# Mutational analysis of an antibody Fv designed against Prp

Target, ribosomal processing cysteine protease Prp from a Bacillota bacterium: MITVSVKRDQDKRVASFSVSGHSGFAERGQDIVCAGVSAVVQTTILGLQDVLAIDCSGSQRDGQIVCSLPILEPGLRLKADILVETMLLGLTAIASSYAEYIQVLDLKEV

Starting Fv, numbered sequentially along each chain: VH: EVQLVESGGGLVQPGGSLRLSCAASGFTVLSSHMHWVRQAPGKGLEWVGLIILRLGRTIYDPKFQDRATISADNSKNTAYLQMNSLRAEDTAVYYCARDKNGYLEYWGQGTLVTVSS VL: DIQMTQSPSSLSASVGDRVTITCRASRDIDGSLNWYQQKPGKAPKVLIYYASYLAEGVPSRFSGSGSGTDYTLTISSLQPEDFATYYCLQRDDLPFTFGQGTKVEIK

Predicted complex (target, then binder):
């Protein structure tokens, strides 16, 4: 199972997210759940790093991706929030279709 | 190690042109916002403009819009500032800087442009 | 364009003094302000970003504060290496604009 974990700051904005685990849907190279999750997450990271010039400080190790948003001025932060929240909508849509293979842990309210 | 090295400054006559280079190492210009900032002798800092190479987008202070061109070459990891129709008031040290996370973290040493007849 | 006005234009201070430099924007910039230090013959160096956050490797004697149109850089105990010119930069709207600078000199 792929686990997407989201941590939010006191203003309910995404402070960090992580993606770890394996879907178990199919063999490597034929796993459409892994491919879809990877595409959504990697596209978001490219938007943060290459379009917005935000250092999404994280590493990719053995099926784990960690992205933490730095302190950003309000205009830049809003753009980053749009990208990350859009990513979460996409991942949640995948999870709704493949619930045995991916979960999104997002504590929007305590 | 991140480094920025400007070059191409020198003495130019009024009405002339120069192309300044900013060679980057330790990061890619493609995944950065690259800025140009100038400083006339004994004066303050002045923002000239920037390039977002991934988008092919440039943004200028309006006072330079019609005579400055910022560009970049990804294969050389280098940004450029072309200035045309130079005047005496364009005499300055020209810096390039890397914008990351909303501030200019790394700067080059600057290159001096002197516009004199 | 957003005009940035620094005060004072220059000051003289002794090692150990508390130094305060202000920057006023011509309109609300919502904290989108950086502080830079420049020593003679050198490129500027970032000290503070987003009004109050200390850049990596910057000594804790530097601090930033403010909101809206009014911002302050404070040096709690001036050191010999802090004699320099300080600039604010607004990033709220294009074109990005610097203050005119504040020169801090040995008394």
């Amino acid at each position: 199972m792929i686990t997407v974990s989201v941590k939010r700051d006191q203003d309910k904005r995404v402070a960090s997210f992580s993606v770890s685990g394996h879907s178990g849907f199919a063999e490597r190279g034929q796993d459409i759940v892994c491919a879809g999750v990877s595409a959504v997450v990697q596209t978001t990271i490219l938007g943060l790093q290459d379009v917005l010039a935000i250092d999404c400080s994280g590493s990719q190790r053995d099926g784990q991706i960690v992205c933490s948003l730095p302190i950003l001025e309000p205009g830049l932060r809003l753009k980053a929030d749009i990208l990350v929240e859009t990513m979460l909508l996409g991942l949640t849509a995948i999870a709704s279709s493949y619930a045995e293979y991916i979960q999104v842990l997002d504590l929007k309210e305590v | 190690e991140v480094q920025l090295v400007e070059s191409g400054g020198g003495l130019v006559q009024p009405g002339g042109s120069l192309r300044l280079s900013c060679a980057a190492s330790g990061f890619t210009v493609l995944s950065s916002h690259m800025h140009w900032v100038r400083q006339a002798p004994g004066k303050g800092l002045e923002w000239v403009g920037l390039i977002i190479l991934r988008l092919g987008r440039t943004i200028y202070d309006p006072k330079f819009q019609d005579r400055a061109t910022i560009s970049a070459d990804n294969s050389k990891n280098t940004a450029y500032l072309q200035m045309n129709s130079l005047r005496a008031e364009d005499t300055a040290v020209y810096y390039c800087a890397r914008d990351k996370n909303g501030y200019l973290e790394y700067w080059g040493q600057g290159t001096l442009v002197t516009v004199s007849s | 364009d957003i005009q940035m006005t620094q005060s004072p234009s220059s000051l003289s201070a002794s090692v150990g003094d508390r130094v305060t430099i202000t920057c006023r924007a011509s309109r609300d910039i919502d904290g989108s302000l950086n502080w830079y230090q420049q020593k003679p013959g050198k490129a500027p160096k970032v000290l503070i970003y987003y009004a109050s956050y200390l850049a990596e490797g910057v000594p804790s004697r530097f601090s930033g504060s403010g909101s809206g149109t009014d911002y302050t850089l404070t040096i709690s105990s001036l050191q010999p290496e802090d004699f320099a010119t300080y600039y604010c930069l607004q990033r709220d709207d294009l074109p990005f604009t610097f203050g005119q600078g504040t020169k801090v000199e040995i008394k």

All structures and binding outcomes below were computed predictions, not experimental measurements.

Trial 1. Heavy R54L (CDR-H2) and heavy N101Y (CDR-H3) together were predicted to weaken binding greatly relative to the starting design, which remained the parent. Heavy R54 had formed a salt bridge with target D50, while heavy N101 had hydrogen-bonded to the backbone of target A53 and D55. The variant could not be placed reliably on the target. Either the lost charge or the bulky tyrosine may have been responsible.

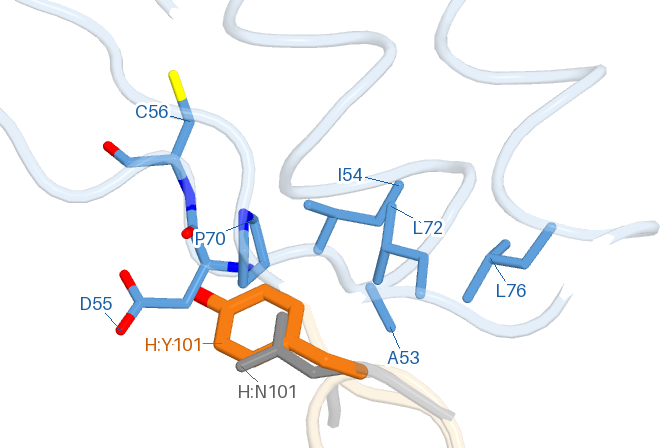
Heavy N101Y overlaid on the parent's pose, with the old side chain in gray, the new one in orange and target residues, including A53, D55 and P70, in blue. Only one of the repeated predictions is pictured each time, with dashes for its possible hydrogen bonds; the text follows the consensus of the predictions, so the two can differ.

Trial 2. Heavy N101H alone gave a much poorer predicted binder. The asparagine had combined its hydrogen bonds with packing against target D55 and P70, whereas histidine yielded no dependable binding mode. Histidine can also donate a hydrogen bond, but its ring probably fitted less well against the target backbone than the compact amide.

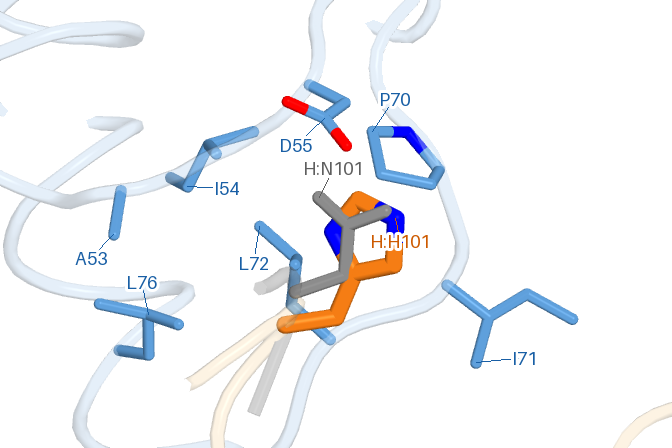
Heavy N101H beside target A53, I54, D55 and P70.

Trial 3. With light S32K (CDR-L1) and light R91H (CDR-L3), predicted affinity decreased sharply. Both original residues had contacted target E73, the serine by packing and the arginine through a salt bridge. The new contacts were uncertain, but histidine, being shorter and mostly neutral, was unlikely to preserve the ion pair, and the added lysine apparently did not compensate.

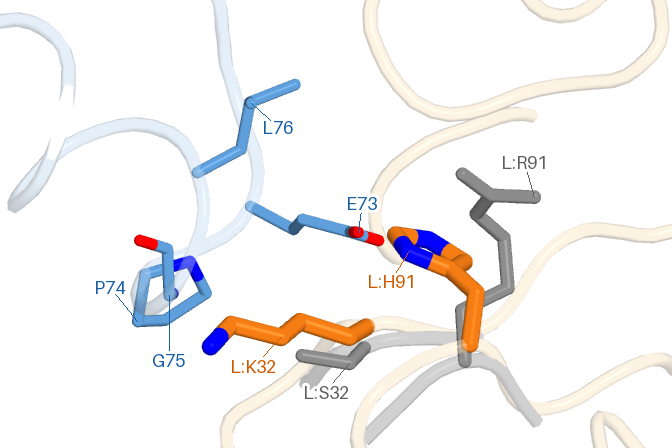
Light S32K and R91H overlaid on the parent's pose near target E73 and P74.

Trial 4. Heavy S31I (CDR-H1) left predicted affinity essentially unchanged and was not retained. The serine had only grazed target Q49 and D50. Isoleucine packed against target D50, but light S32 lost its contact with target E73. A larger nonpolar group beside an acidic residue seemed to offer little net benefit.

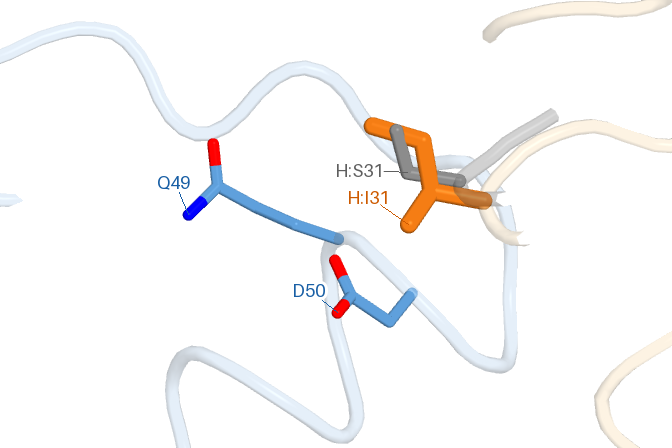
Heavy S31I next to target Q49 and D50.

Trial 5. The CDR-L2 mutations light Y50W and Y53K were predicted to impair binding severely. Light Y50 had lain along target I71, L72, E73 and P74, and light Y53 had rested on target I71. No reliable complex was obtained. The larger indole may have crowded this surface, or the charged lysine may have been a poor partner for the isoleucine.

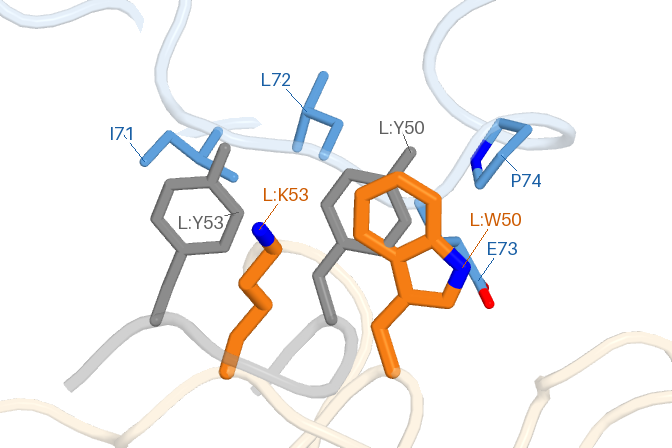
Light Y50W and Y53K along target I71, L72, E73 and P74.

Trial 6. Heavy L55M (CDR-H2) with heavy D99W (CDR-H3) produced a better predicted binder, which became the parent. Local contacts did not explain the gain: methionine packed against target V51 as leucine had, and tryptophan, like aspartate, scarcely reached target A53. Elsewhere, heavy H33 gained a hydrogen bond to the target D50 backbone, heavy N101 shifted its packing from target P70 to L72, and light Y53 reached target E73, while light D30 and S32 lost their contacts. The interface may have resettled, but neither mutation could be credited alone.

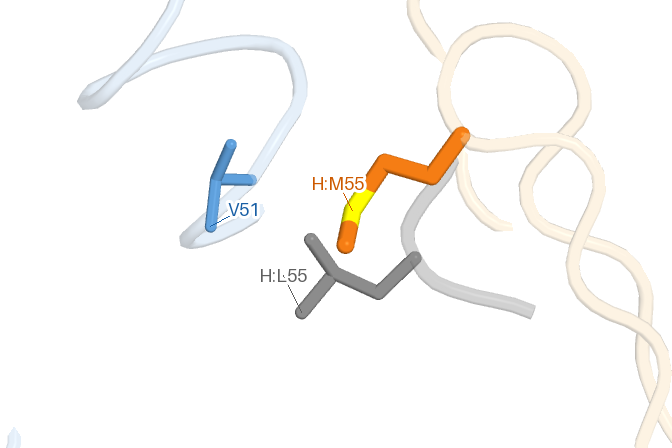
Heavy L55M beside target V51.

Trial 7. Combining heavy R54K, heavy N101D and the framework mutation light Y49V was predicted to weaken binding markedly. In the parent, heavy R54 packed against target L46 and paired with target D50, while heavy N101 and light Y49 hydrogen-bonded to the target backbone, the latter at I71. The variant's placement was unresolved. Neither a charged aspartate nor a valine can donate a side-chain hydrogen bond, so several losses may have contributed.

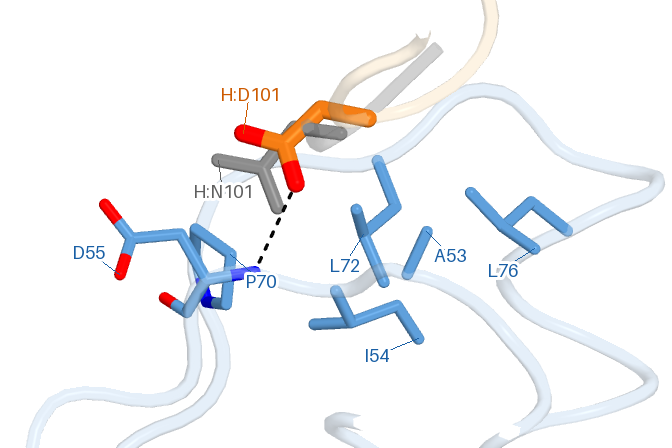
Heavy N101D near target A53, D55 and L72.

Trial 8. The variant carrying heavy W99F and light R91Y was a far poorer predicted binder, with no trustworthy pose. Heavy W99 had made only marginal contact with target A53, whereas light R91 had supplied the salt bridge to target E73. Loss of that charge was the likelier cause, although this trial did not separate the two.

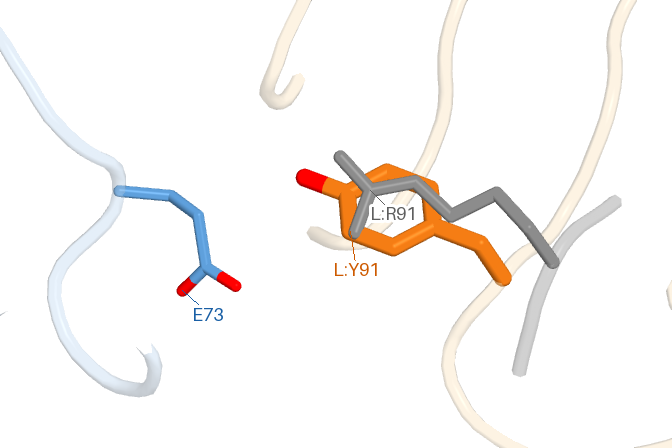
Light R91Y beside target E73.

Trial 9. Heavy S31P and light Y53L together decreased predicted affinity. In this parent, heavy S31 hydrogen-bonded to target D50, while the proline made no persistent contact. The leucine kept the tyrosine's packing against target I71 but not against target E73. New contacts from heavy S32 to target Q49 and D50 apparently did not offset these losses.

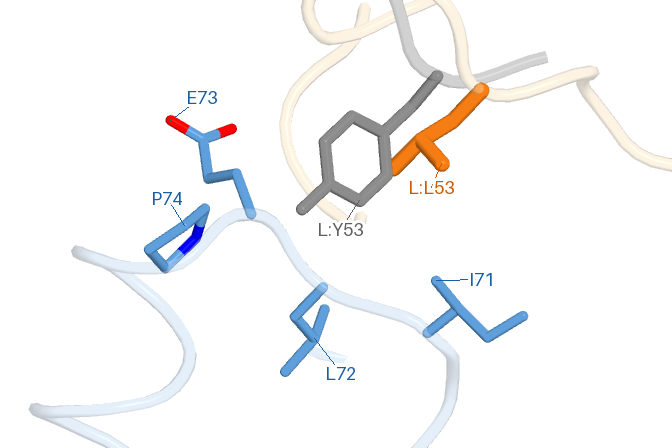
Light Y53L near target I71, E73 and P74.

Trial 10. Heavy K100V (CDR-H3) was predicted to strengthen binding and was carried into the next parent. Both lysine and valine packed against target D55, so the contacts gave no direct explanation. The lysine had formed no salt bridge with that aspartate, and a compact, beta-branched residue may have steadied the loop next to heavy N101.

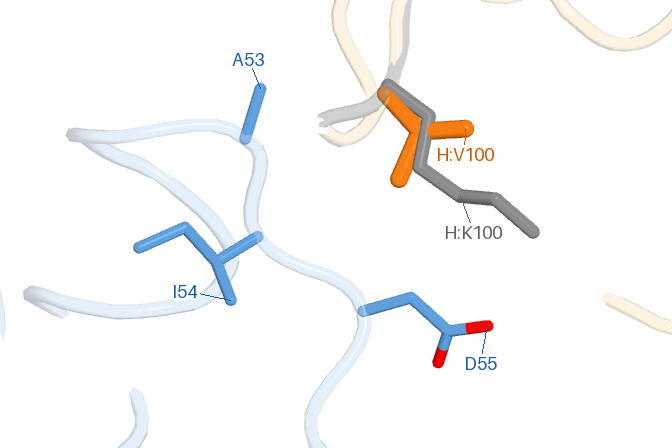
Heavy K100V beside target A53, I54 and D55.

Trial 11. Light Y53Q caused a large decrease in predicted affinity. The tyrosine had packed against target I71, E73 and P74, and with glutamine the Fv had no well-defined position. A polar amide was probably a poor substitute for the ring against the nonpolar isoleucine and proline.

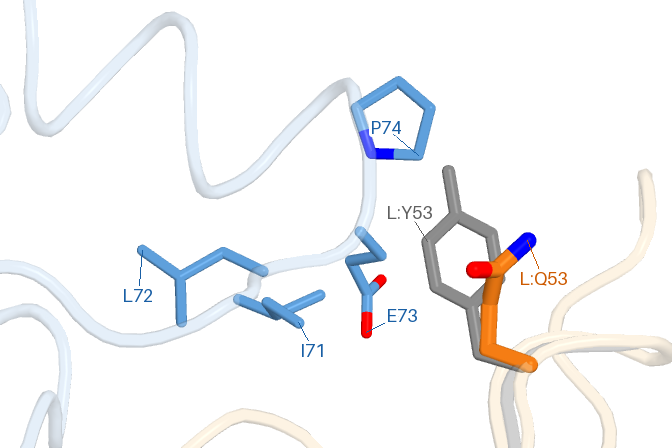
Light Y53Q overlaid on the parent's pose near target I71, E73 and P74.

Trial 12. Heavy N101I was predicted to impair binding strongly. The asparagine had hydrogen-bonded to the backbone of target A53 and D55 and packed against target L72, but no contacts could be assigned reliably to isoleucine. Its side chain cannot hydrogen-bond, and its branching may also have disturbed the main-chain pairing with target A53.

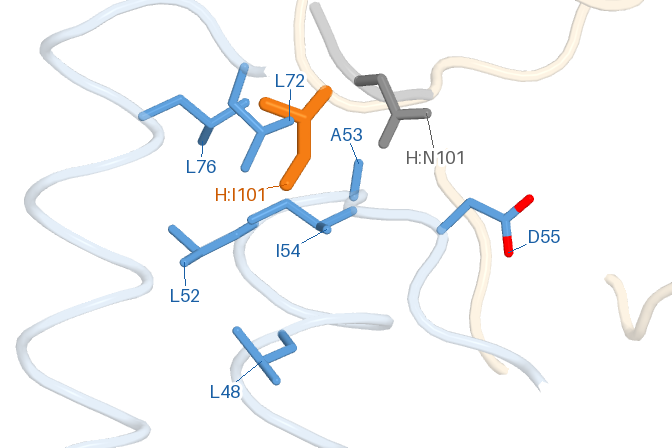
Heavy N101I overlaid on the parent's pose among target A53, I54, D55 and L72.

Trial 13. Pairing heavy N101S with light Y50H yielded a much poorer predicted binder, whose orientation on the target was uncertain. Both mutations reduced side-chain size. Serine may have been too short to reproduce the asparagine's bond to the target D55 backbone, and histidine offered less surface than tyrosine for packing against target E73 and P74.

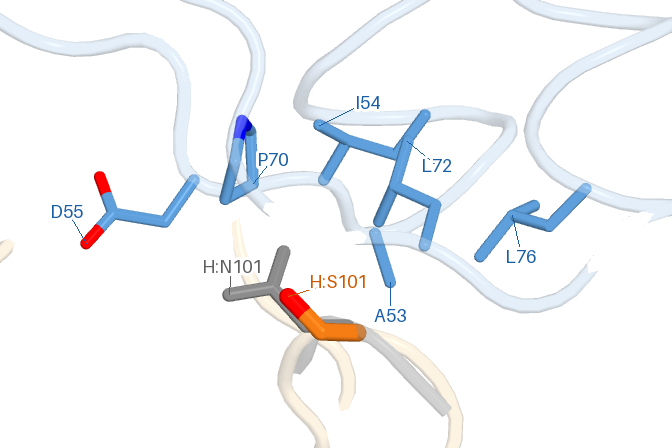
Heavy N101S overlaid on the parent's pose near target A53, D55 and L72.

Trial 14. The reversion heavy V100K, together with light R91Y, was predicted to weaken binding greatly. The valine had packed against target D55 and the arginine had paired with target E73, but the variant gave no credible complex. It differed only by light R91Y from the trial 6 design, which had a defined interface, pointing to the lost salt bridge as the main cause.

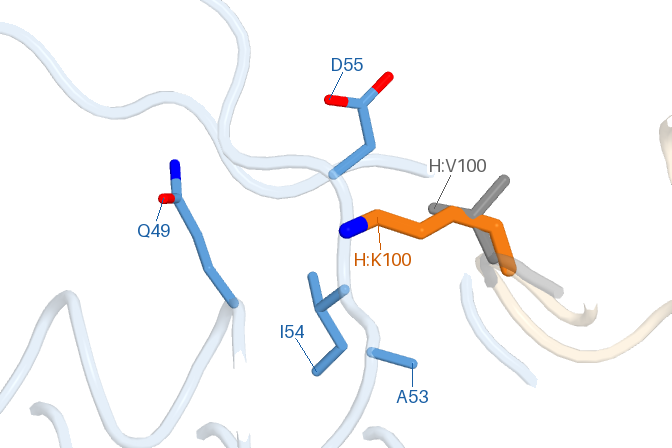
Heavy V100K near target Q49, A53, I54 and D55.

Trial 15. When light Y50K and R91H were introduced, predicted affinity decreased steeply. These mutations removed both the ring that had covered target E73 and P74 and the arginine that had paired with target E73. The resulting geometry was unreliable, suggesting that a nearby lysine could not replace that combination of shape and charge.

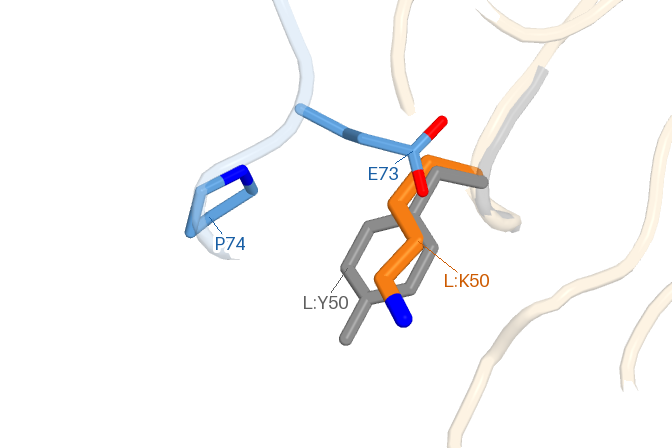
Light Y50K overlaid on the parent's pose beside target E73 and P74.

Trial 16. Heavy H33N (CDR-H1) made the Fv a far poorer predicted binder. The histidine had hydrogen-bonded to the backbone of target D50 and packed against target A53, whereas asparagine merely brushed the alanine. Although also a hydrogen-bond donor, the smaller residue appeared to lack the reach and packing surface of the ring.

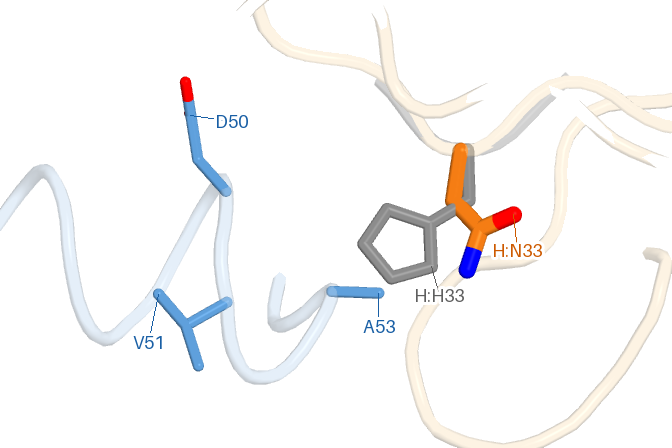
Heavy H33N near target D50, V51 and A53.

Trial 17. Heavy R54K and V100W together were predicted to impair binding severely. Lysine kept the salt bridge to target D50 but lost the arginine's packing against target L46. Tryptophan contacted target Q49, A53 and I54 in addition to D55, while heavy N101 lost contact with target L72. The bulky ring may have shifted CDR-H3 despite its broader contact, although the lysine could also have contributed.

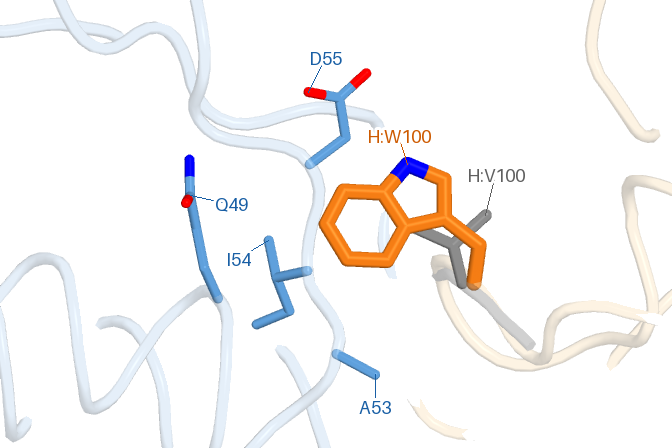
Heavy V100W beside target Q49, A53, I54 and D55.

Trial 18. Light Y53M and A55M (CDR-L2), combined with light L94D (CDR-L3), were predicted to improve binding, and all three were retained. Light M53 packed only against target E73, where the tyrosine had also reached target I71 and P74. Light positions 55 and 94 had no consistent target contact before or after mutation. The contacts therefore did not account for the gain, which could not be assigned to any one mutation.

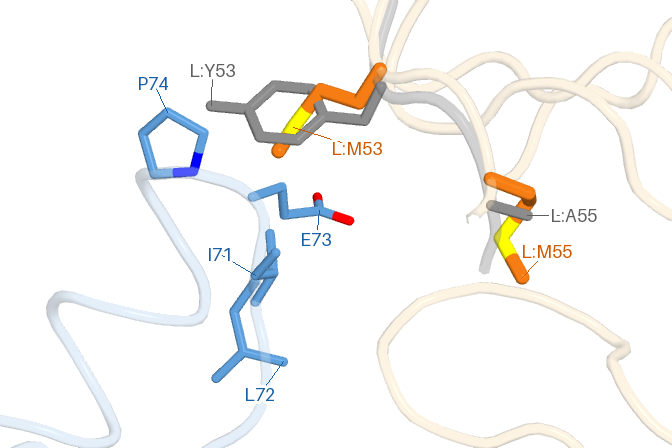
Light Y53M and A55M shown with target I71, L72, E73 and P74.

The best design overall was that of trial 18: VH: EVQLVESGGGLVQPGGSLRLSCAASGFTVLSSHMHWVRQAPGKGLEWVGLIILRMGRTIYDPKFQDRATISADNSKNTAYLQMNSLRAEDTAVYYCARWVNGYLEYWGQGTLVTVSS VL: DIQMTQSPSSLSASVGDRVTITCRASRDIDGSLNWYQQKPGKAPKVLIYYASMLMEGVPSRFSGSGSGTDYTLTISSLQPEDFATYYCLQRDDDPFTFGQGTKVEIK

It carried heavy L55M, D99W and K100V and light Y53M, A55M and L94D. It was a much better predicted binder than the starting Fv, and its interface was modelled with confidence.

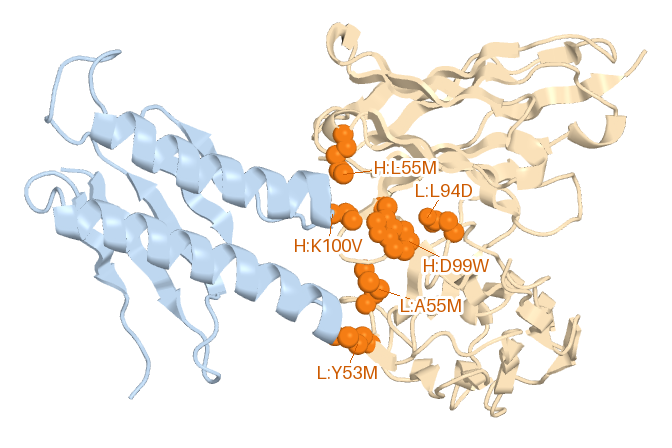
The final complex, with the target in pale blue, the Fv in pale orange and side chains that differ from the starting design as orange spheres.

Overall, the predictions favored a binder that hydrogen-bonded to the target backbone between D50 and D55 and paired an arginine with each of target D50 and E73. The backbone bonds came from histidine at heavy 33 and asparagine at heavy 101, and every single mutation tested at either position greatly decreased predicted affinity. The salt bridges came from heavy R54 and light R91. The evidence was firmer for light R91, since the effect of replacing heavy R54 was never isolated.

Around these polar contacts, the predictions favored nonpolar or aromatic packing: valine at heavy 100 against target D55, methionine at heavy 55 against target V51, tyrosine at light 50 over target E73 and P74, and methionine or tyrosine at light 53. They disfavored glutamine at light 53, loss of the charge at light 91, and the combinations that replaced light Y50 or placed tryptophan at heavy 100. Additional contacts did not by themselves signal higher predicted affinity, and every predicted gain left the histidine, the asparagine and both arginines in place.